The starting design is an 88-residue minibinder modelled against an antitoxin SocA-like Panacea domain-containing protein from the Patescibacteria group.

Target: MALPQDKSKYINALLYFIKGCDNEKLGVMKLHKLLYYLDFISYRDRKKTVTGEVYLHLPKGPFASSLQDEIIPIAKKNKVMDHKEDSSEKYGKRNRFRALVEPDMTLFDDYEKELLAYLCKKFKSWKTEQMVAQTHVEAPWVFSEPSKRLRYKDADDISFFESAERC

Starting binder: MSKLEKLLSFLKSLNNLIKILKRRAERNGGFGIKQDPEEKVQILSDRFKVVMNDDDDDDDDDDDDVEKLKKIIEERIKVLLSLLKIFQ

A model of the two together, with the target as the first chain:
Amino acid sequence: MALPQDKSKYINALLYFIKGCDNEKLGVMKLHKLLYYLDFISYRDRKKTVTGEVYLHLPKGPFASSLQDEIIPIAKKNKVMDHKEDSSEKYGKRNRFRALVEPDMTLFDDYEKELLAYLCKKFKSWKTEQMVAQTHVEAPWVFSEPSKRLRYKDADDISFFESAERC
Amino acid sequence: MSKLEKLLSFLKSLNNLIKILKRRAERNGGFGIKQDPEEKVQILSDRFKVVMNDDDDDDDDDDDDVEKLKKIIEERIKVLLSLLKIFQ
């Protein structure tokens, strides 16, 4: 089953995060933050994004405007991703994502592969609320107005990830 | 995953933000931020409380180190408020 060409890179980044992150701590809100870092760090270093997503200033931090209403539905329709309901003592009943196929890593260049791996490892055990708190002290969120777009030009202060291409 | 690591990341980003504001003040005198500075700082303060109240049972945290970082972050938030008031 073939993904739409213009969404394939975005969806495969999701599949990478889903397989690499701790499923007990991964929900849709954490995906929003992982995507935010992927695109804003890429823009900081290279002046181009990975997914082309537009992020909104919402109370719980950067919000990927197309993730829930477009991208996840396409991934589910094409049977590359699914939801599972699960429960834990700490969080109760939650929806969890499951990758149904391996991510197609040929879609990513060496820089993007390094960044994806870094984000997965760095935030694997972070709770969603800790990631939200971190985004609220970064310029993209602080310098945007409620409900408006975060500006990619504000990405320079993000402290995560050191790549040779940055310099 | 320790509380100290998360606090250090928060402080590093807070310091970077303060540097940006100071540099822009030297060049342009303002940012055009429309939201009330005290409201923005209150949101930051509330999020800092979330980092401090993390109930993770990570026993490798040093209470003295956490308390030192808490005091430093609280001071830096006050500096941020002062800078944001200049640049309304």

The binder's first helix runs from the target's Lys122 and Trp126 toward Val137 and Phe143. A loop passes the target's Glu145 and Pro146, and the second helix returns along its Trp141, His136 and Glu129. Residue numbers above 100 always belong to the target.

Nothing here is measured: the structures are computed, and each effect on binding is judged from the predicted interface. Every step starts from the parent sequence, the best design up to that point.

## Step 1: Ile33 and Arg47

Ile33Val/Arg47Gly leaves predicted binding essentially unchanged, so the parent sequence stays. Valine loses isoleucine's contact with the target's Phe143. Glycine gives up arginine's hydrogen bonds to His136 and the backbone of the target's Pro59, and only grazes Ala133. These contacts look dispensable in this background.

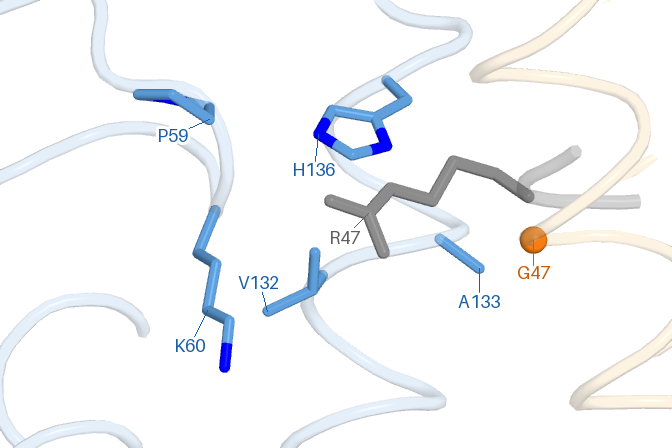
Arg47Gly near the target's Pro59, Ala133 and His136, with the old side chain gray, the new one orange and target residues blue. Throughout, dashed lines are the polar contacts of just the one model drawn; the text follows the consensus of the predictions, so the two can differ.

## Step 2: Phe10 and Arg47

Phe10Pro/Arg47Tyr is predicted to bind far worse and is dropped. The complex no longer has a reliable placement. Phe10 lay against the target's Val137 and hydrogen-bonded through its backbone to Gln134. Proline could disrupt that helix, though tyrosine may also fit poorly where Arg47 met His136.

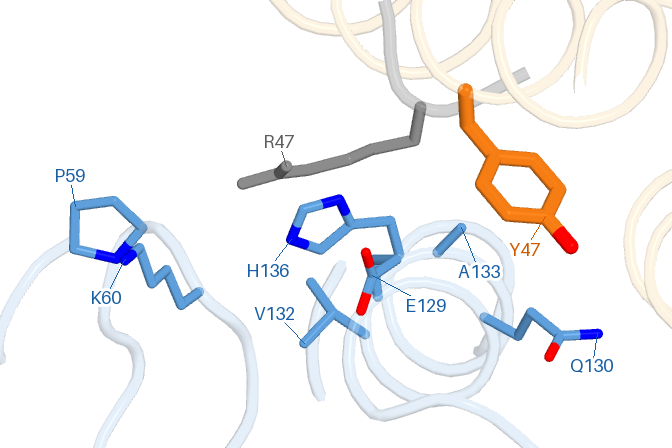
Arg47Tyr beside the target's Val132, Ala133 and His136.

## Step 3: Gln35

With Gln35Arg, the modelled interaction is about as strong as before, and the swap is not kept. This loop position trades contact with the target's Pro146 for Glu145. The charges are complementary, but no salt bridge appears.

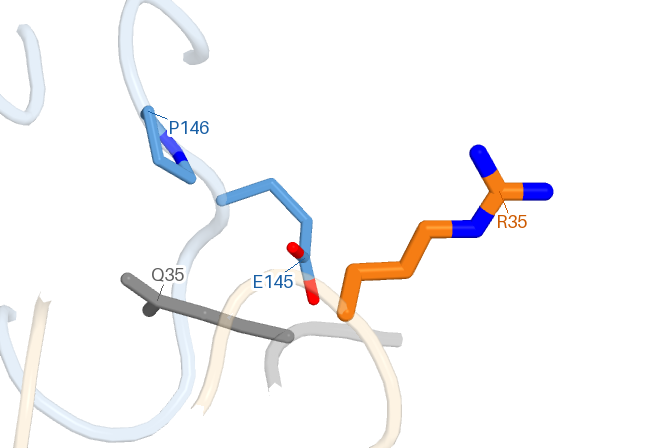
Gln35Arg with the target's Glu145 and Pro146.

## Step 4: Ser9 and Asp54

Ser9Thr/Asp54Tyr brings a predicted gain and becomes the parent sequence. Thr9 retains serine's contact with the target's Phe160, adds Trp126 and hydrogen-bonds to Lys122. Its extra methyl group plausibly suits those aromatic neighbours. Tyr54 replaces a salt bridge to Lys127 with a hydrogen bond and packing against the same lysine. Either swap could be responsible.

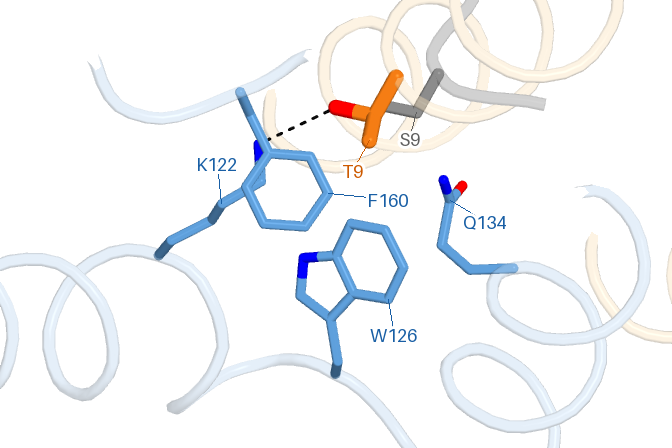
Ser9Thr among the target's Lys122, Trp126 and Phe160.

## Step 5: Val51

Val51Ala is less likely to bind, by the model, and is set aside. Valine in the second helix touches the target's Ala133, while alanine makes no consistent contact. The position seems to need enough side chain to reach across.

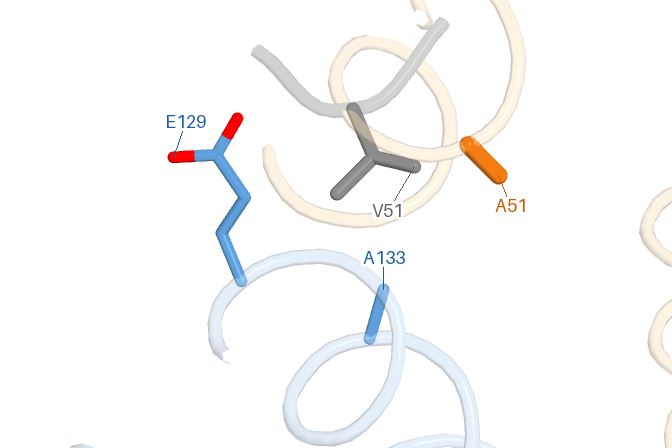
Val51Ala near the target's Glu129 and Ala133.

## Step 6: Phe10 and Lys12

Predicted binding is reduced by Phe10Trp/Lys12Ser, so neither is retained. Tryptophan stays against the target's Gln134 and Val137 and now hydrogen-bonds to the Ala133 backbone. Ser12 bonds to Ser159, whose backbone lysine had engaged. The binder's Phe48 loses Val137, perhaps displaced by the larger ring, but the cause is unclear.

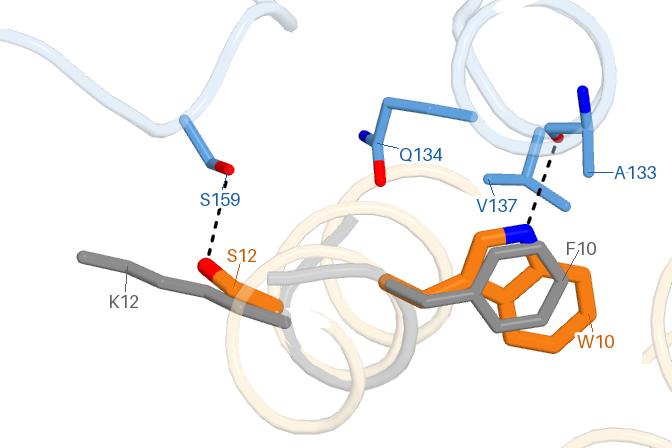
Phe10Trp/Lys12Ser with the target's Ala133, Gln134, Val137 and Ser159.

## Step 7: Leu84

Leu84Gly gives a predicted loss and is discarded. Neither residue makes lasting contact with the target from this spot in the third helix. The effect is probably indirect, since glycine favors helices poorly and removes a side chain that may support the binder's fold.

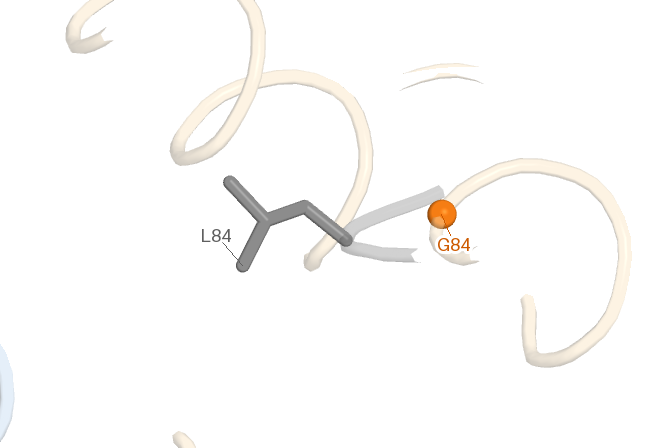
Leu84Gly, with the old binder laid onto the new pose and no target residue close enough to draw.

## Step 8: Leu17 and Arg24

Leu17Phe/Arg24Met is much less likely to bind, by the model, and the parent sequence stands. The variant cannot be docked with confidence. Leu17 sat among the target's Val137, Val142 and Phe143, where a rigid ring may be too bulky. Arg24 also lay against Phe143, so either change could upset this patch.

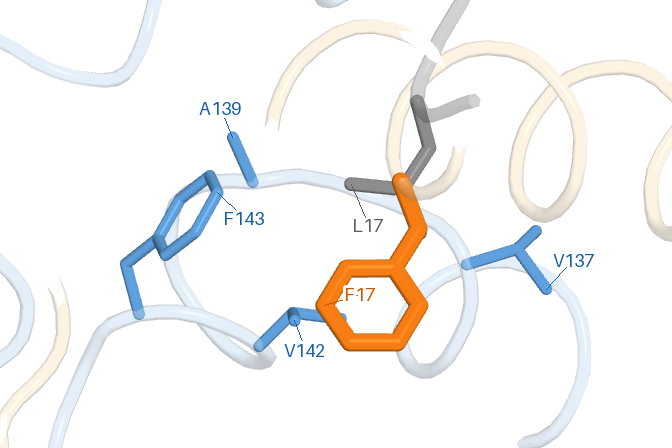
Leu17Phe laid onto the earlier design's pose, among the target's Val137, Ala139, Val142 and Phe143.

## Step 9: Lys12 and Asp55

Lys12Asn/Asp55Thr makes no real difference to predicted binding and is not carried forward. Asparagine only brushes the target's Ser159, and threonine loses aspartate's hydrogen bond to Gln130. Neither original polar contact appears essential.

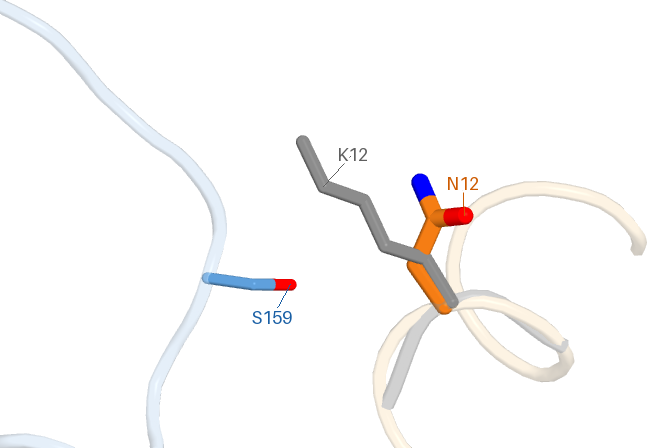
Lys12Asn next to the target's Ser159.

## Step 10: Arg24 and Leu84

The modelled interaction gets much weaker with Arg24Trp/Leu84Val, which is dropped. Tryptophan fails to keep arginine's contact with the target's Phe143, and the binder's Lys40 loses its hydrogen bond to the Val142 backbone. Val84, like leucine, stays clear of the target, but it could contribute through the fold.

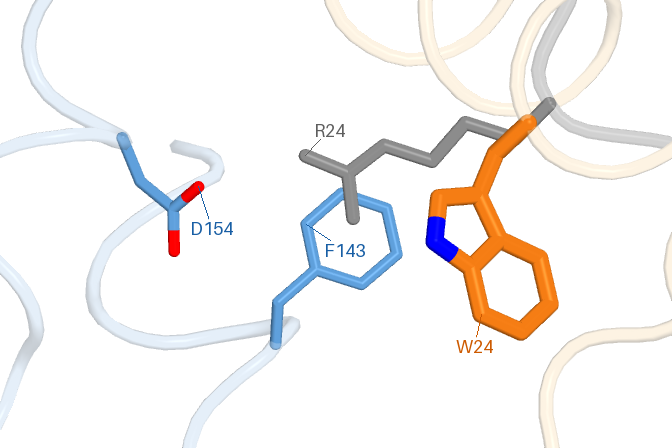
Arg24Trp with the target's Phe143 and Asp154.

## Step 11: Ser13

Ser13Phe causes a large predicted loss and is not kept. Serine hydrogen-bonds to the target's Gln134 and Ser159, whereas the variant finds no convincing binding position. Phenylalanine cannot make those side-chain bonds and probably has too little room.

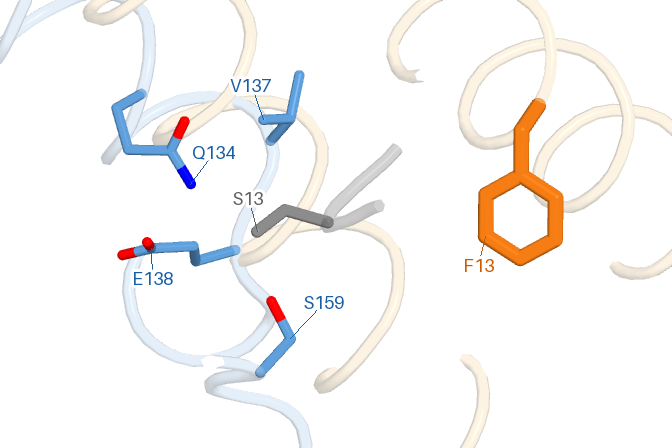
Ser13Phe laid onto the earlier design's pose, near the target's Gln134, Val137 and Ser159.

## Step 12: Arg24 and Leu44

Arg24Ile/Leu44Met is predicted to bind far worse, leaving the parent sequence in place. Arg24 touched the target's Phe143 and Leu44 its His136, but the new arrangement is too uncertain to read. Methionine, tryptophan and isoleucine at 24 have all accompanied large predicted losses. That suggests a preference for arginine, although each came with another swap.

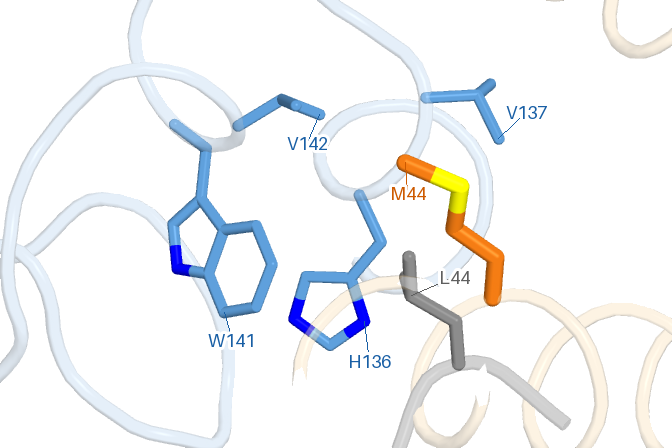
Leu44Met near the target's His136, Val137 and Trp141.

## Step 13: Ile20 and Asp55

Predicted binding is improved by Ile20Thr/Asp55Phe, the new parent sequence. Thr20 keeps the target's Phe143 but no longer touches Asp157, an awkward neighbour for nonpolar isoleucine. Phe55 exchanges a hydrogen bond to Gln130 for packing against Gln130 and Ala133. Burying more surface there may help, but the two effects cannot be separated.

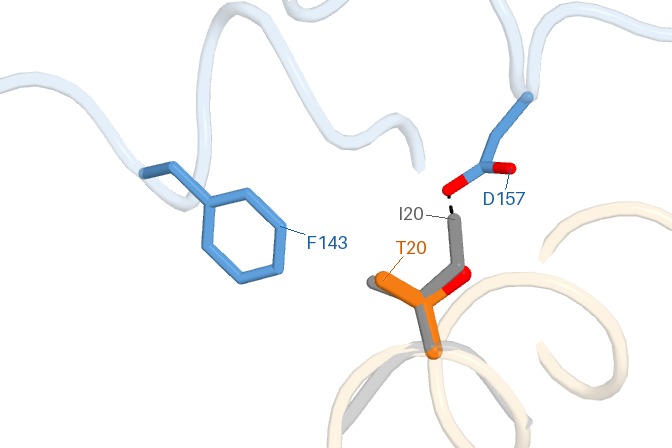
Ile20Thr with the target's Phe143 and Asp157.

## Step 14: Leu17 and Leu84

Leu17Met/Leu84Glu weakens the modelled interaction and is set aside. Methionine keeps all of leucine's target neighbours and adds Glu138, while Glu84 loses a marginal contact with Val142. A charge at 84 may disturb the binder's own packing, consistent with the glycine result, though methionine could share the blame.

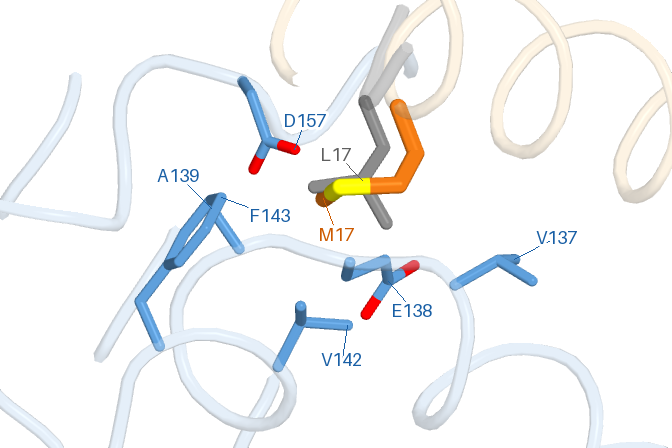
Leu17Met among the target's Val137, Glu138, Ala139, Val142 and Phe143.

## Step 15: Ser13

Ser13Asp is far less likely to bind, by the model, and is discarded. Serine was hydrogen-bonded to the target's Gln134, and with aspartate no dependable complex emerges. Burying a negative charge near Glu138 could be costly. Taken with phenylalanine, this points to a site that needs something small and uncharged.

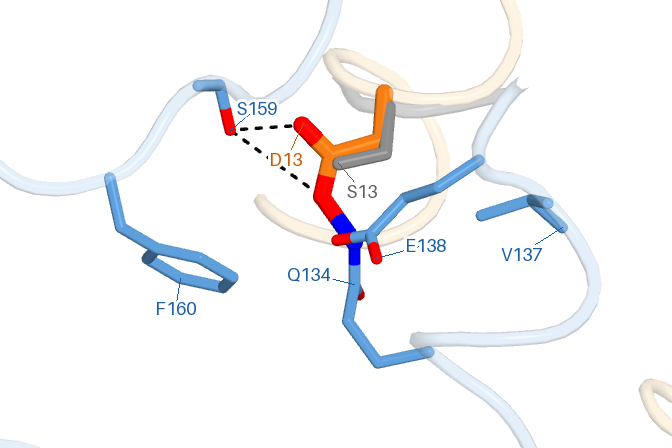
Ser13Asp near the target's Gln134, Glu138 and Ser159.

## Step 16: Lys6

Lys6Ile is predicted to bind far better and becomes the parent sequence. Lysine lay against the target's Trp126 and hydrogen-bonded to Gln130 and the Ser125 backbone. Isoleucine simply rests against Gln130. Elsewhere, the binder's Ser13 regains its bond to Ser159, and its Phe31 and Ile33 meet Phe143. A compact nonpolar residue may let the helix seat better, though the local contacts alone do not explain so large a gain.

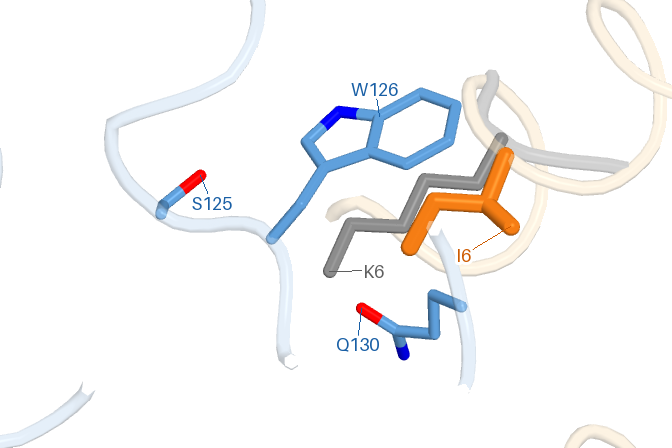
Lys6Ile with the target's Ser125, Trp126 and Gln130.

## Step 17: Phe31 and Arg47

Phe31Lys/Arg47Gln is predicted to bind worse and is not adopted. Lysine loses the ring's contact with the target's Phe143. Gln47 stays near Ala133 and His136 but gives up arginine's salt bridge to Glu129. Since glycine at 47 was tolerated earlier, position 31 is the likelier cause, although the background has since changed.

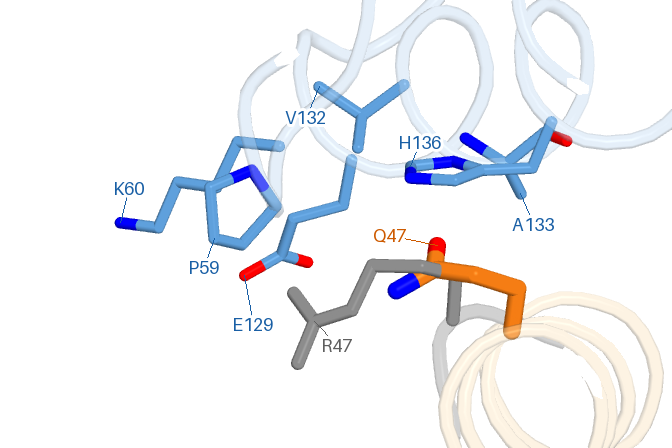
Arg47Gln beside the target's Glu129, Ala133 and His136.

## Step 18: Leu44 and Val51

Predicted binding is about level with Leu44Ile/Val51Tyr, and the parent sequence is retained. Ile44 keeps the target's His136 and trades Val137 for Trp141. Tyrosine touches Gln130 just as valine does in this parent, so position 51 appears to tolerate growth better than trimming.

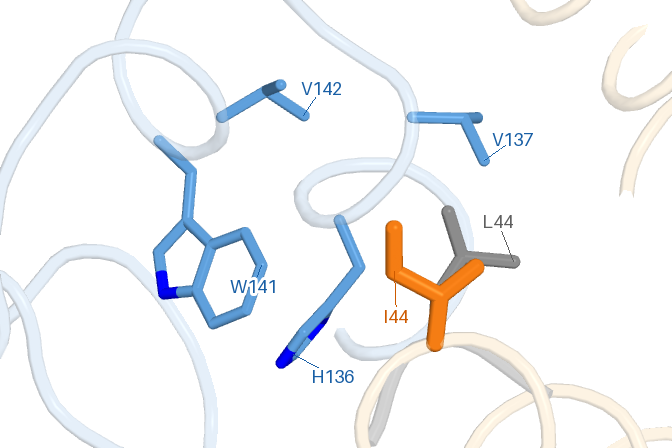
Leu44Ile with the target's His136, Val137 and Trp141.

## The resulting design

The best design carries Lys6Ile/Ser9Thr/Ile20Thr/Asp54Tyr/Asp55Phe. Its interface is confidently modelled, and it is predicted to bind far better than the start.

Final binder: MSKLEILLTFLKSLNNLIKTLKRRAERNGGFGIKQDPEEKVQILSDRFKVVMNYFDDDDDDDDDDVEKLKKIIEERIKVLLSLLKIFQ

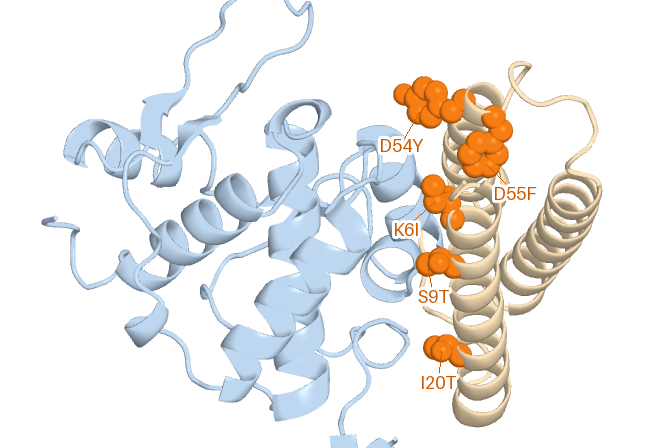
The whole final complex, with the target pale blue, the binder pale orange and side chains that differ from the start as orange spheres.

The predictions favor nonpolar cover for the target's Val137 to Phe143 stretch, supplied by the binder's Phe10, Leu14, Leu17, Leu21, Phe31 and Leu44. Beside it, they favor small, neutral Ser13 bonding to Gln134 and Ser159, and probably Arg24, which touches Phe143 and pairs with Asp154. The binder's Lys40 secures the edge through the backbone of Val142 and Ser144.

Around the target's Trp126 and Gln130, the clearest preference is isoleucine over lysine at binder position 6. Threonines at 9 and 20 and aromatics at 54 and 55 are supported only as swapped pairs. Position 51 seems to need at least valine's reach, and Leu84 is worth preserving despite making little or no target contact. The predictions argue against bulk or negative charge at 13, alanine at 51 and glycine at 84, and more tentatively against proline at 10 and hydrophobic replacements at 24.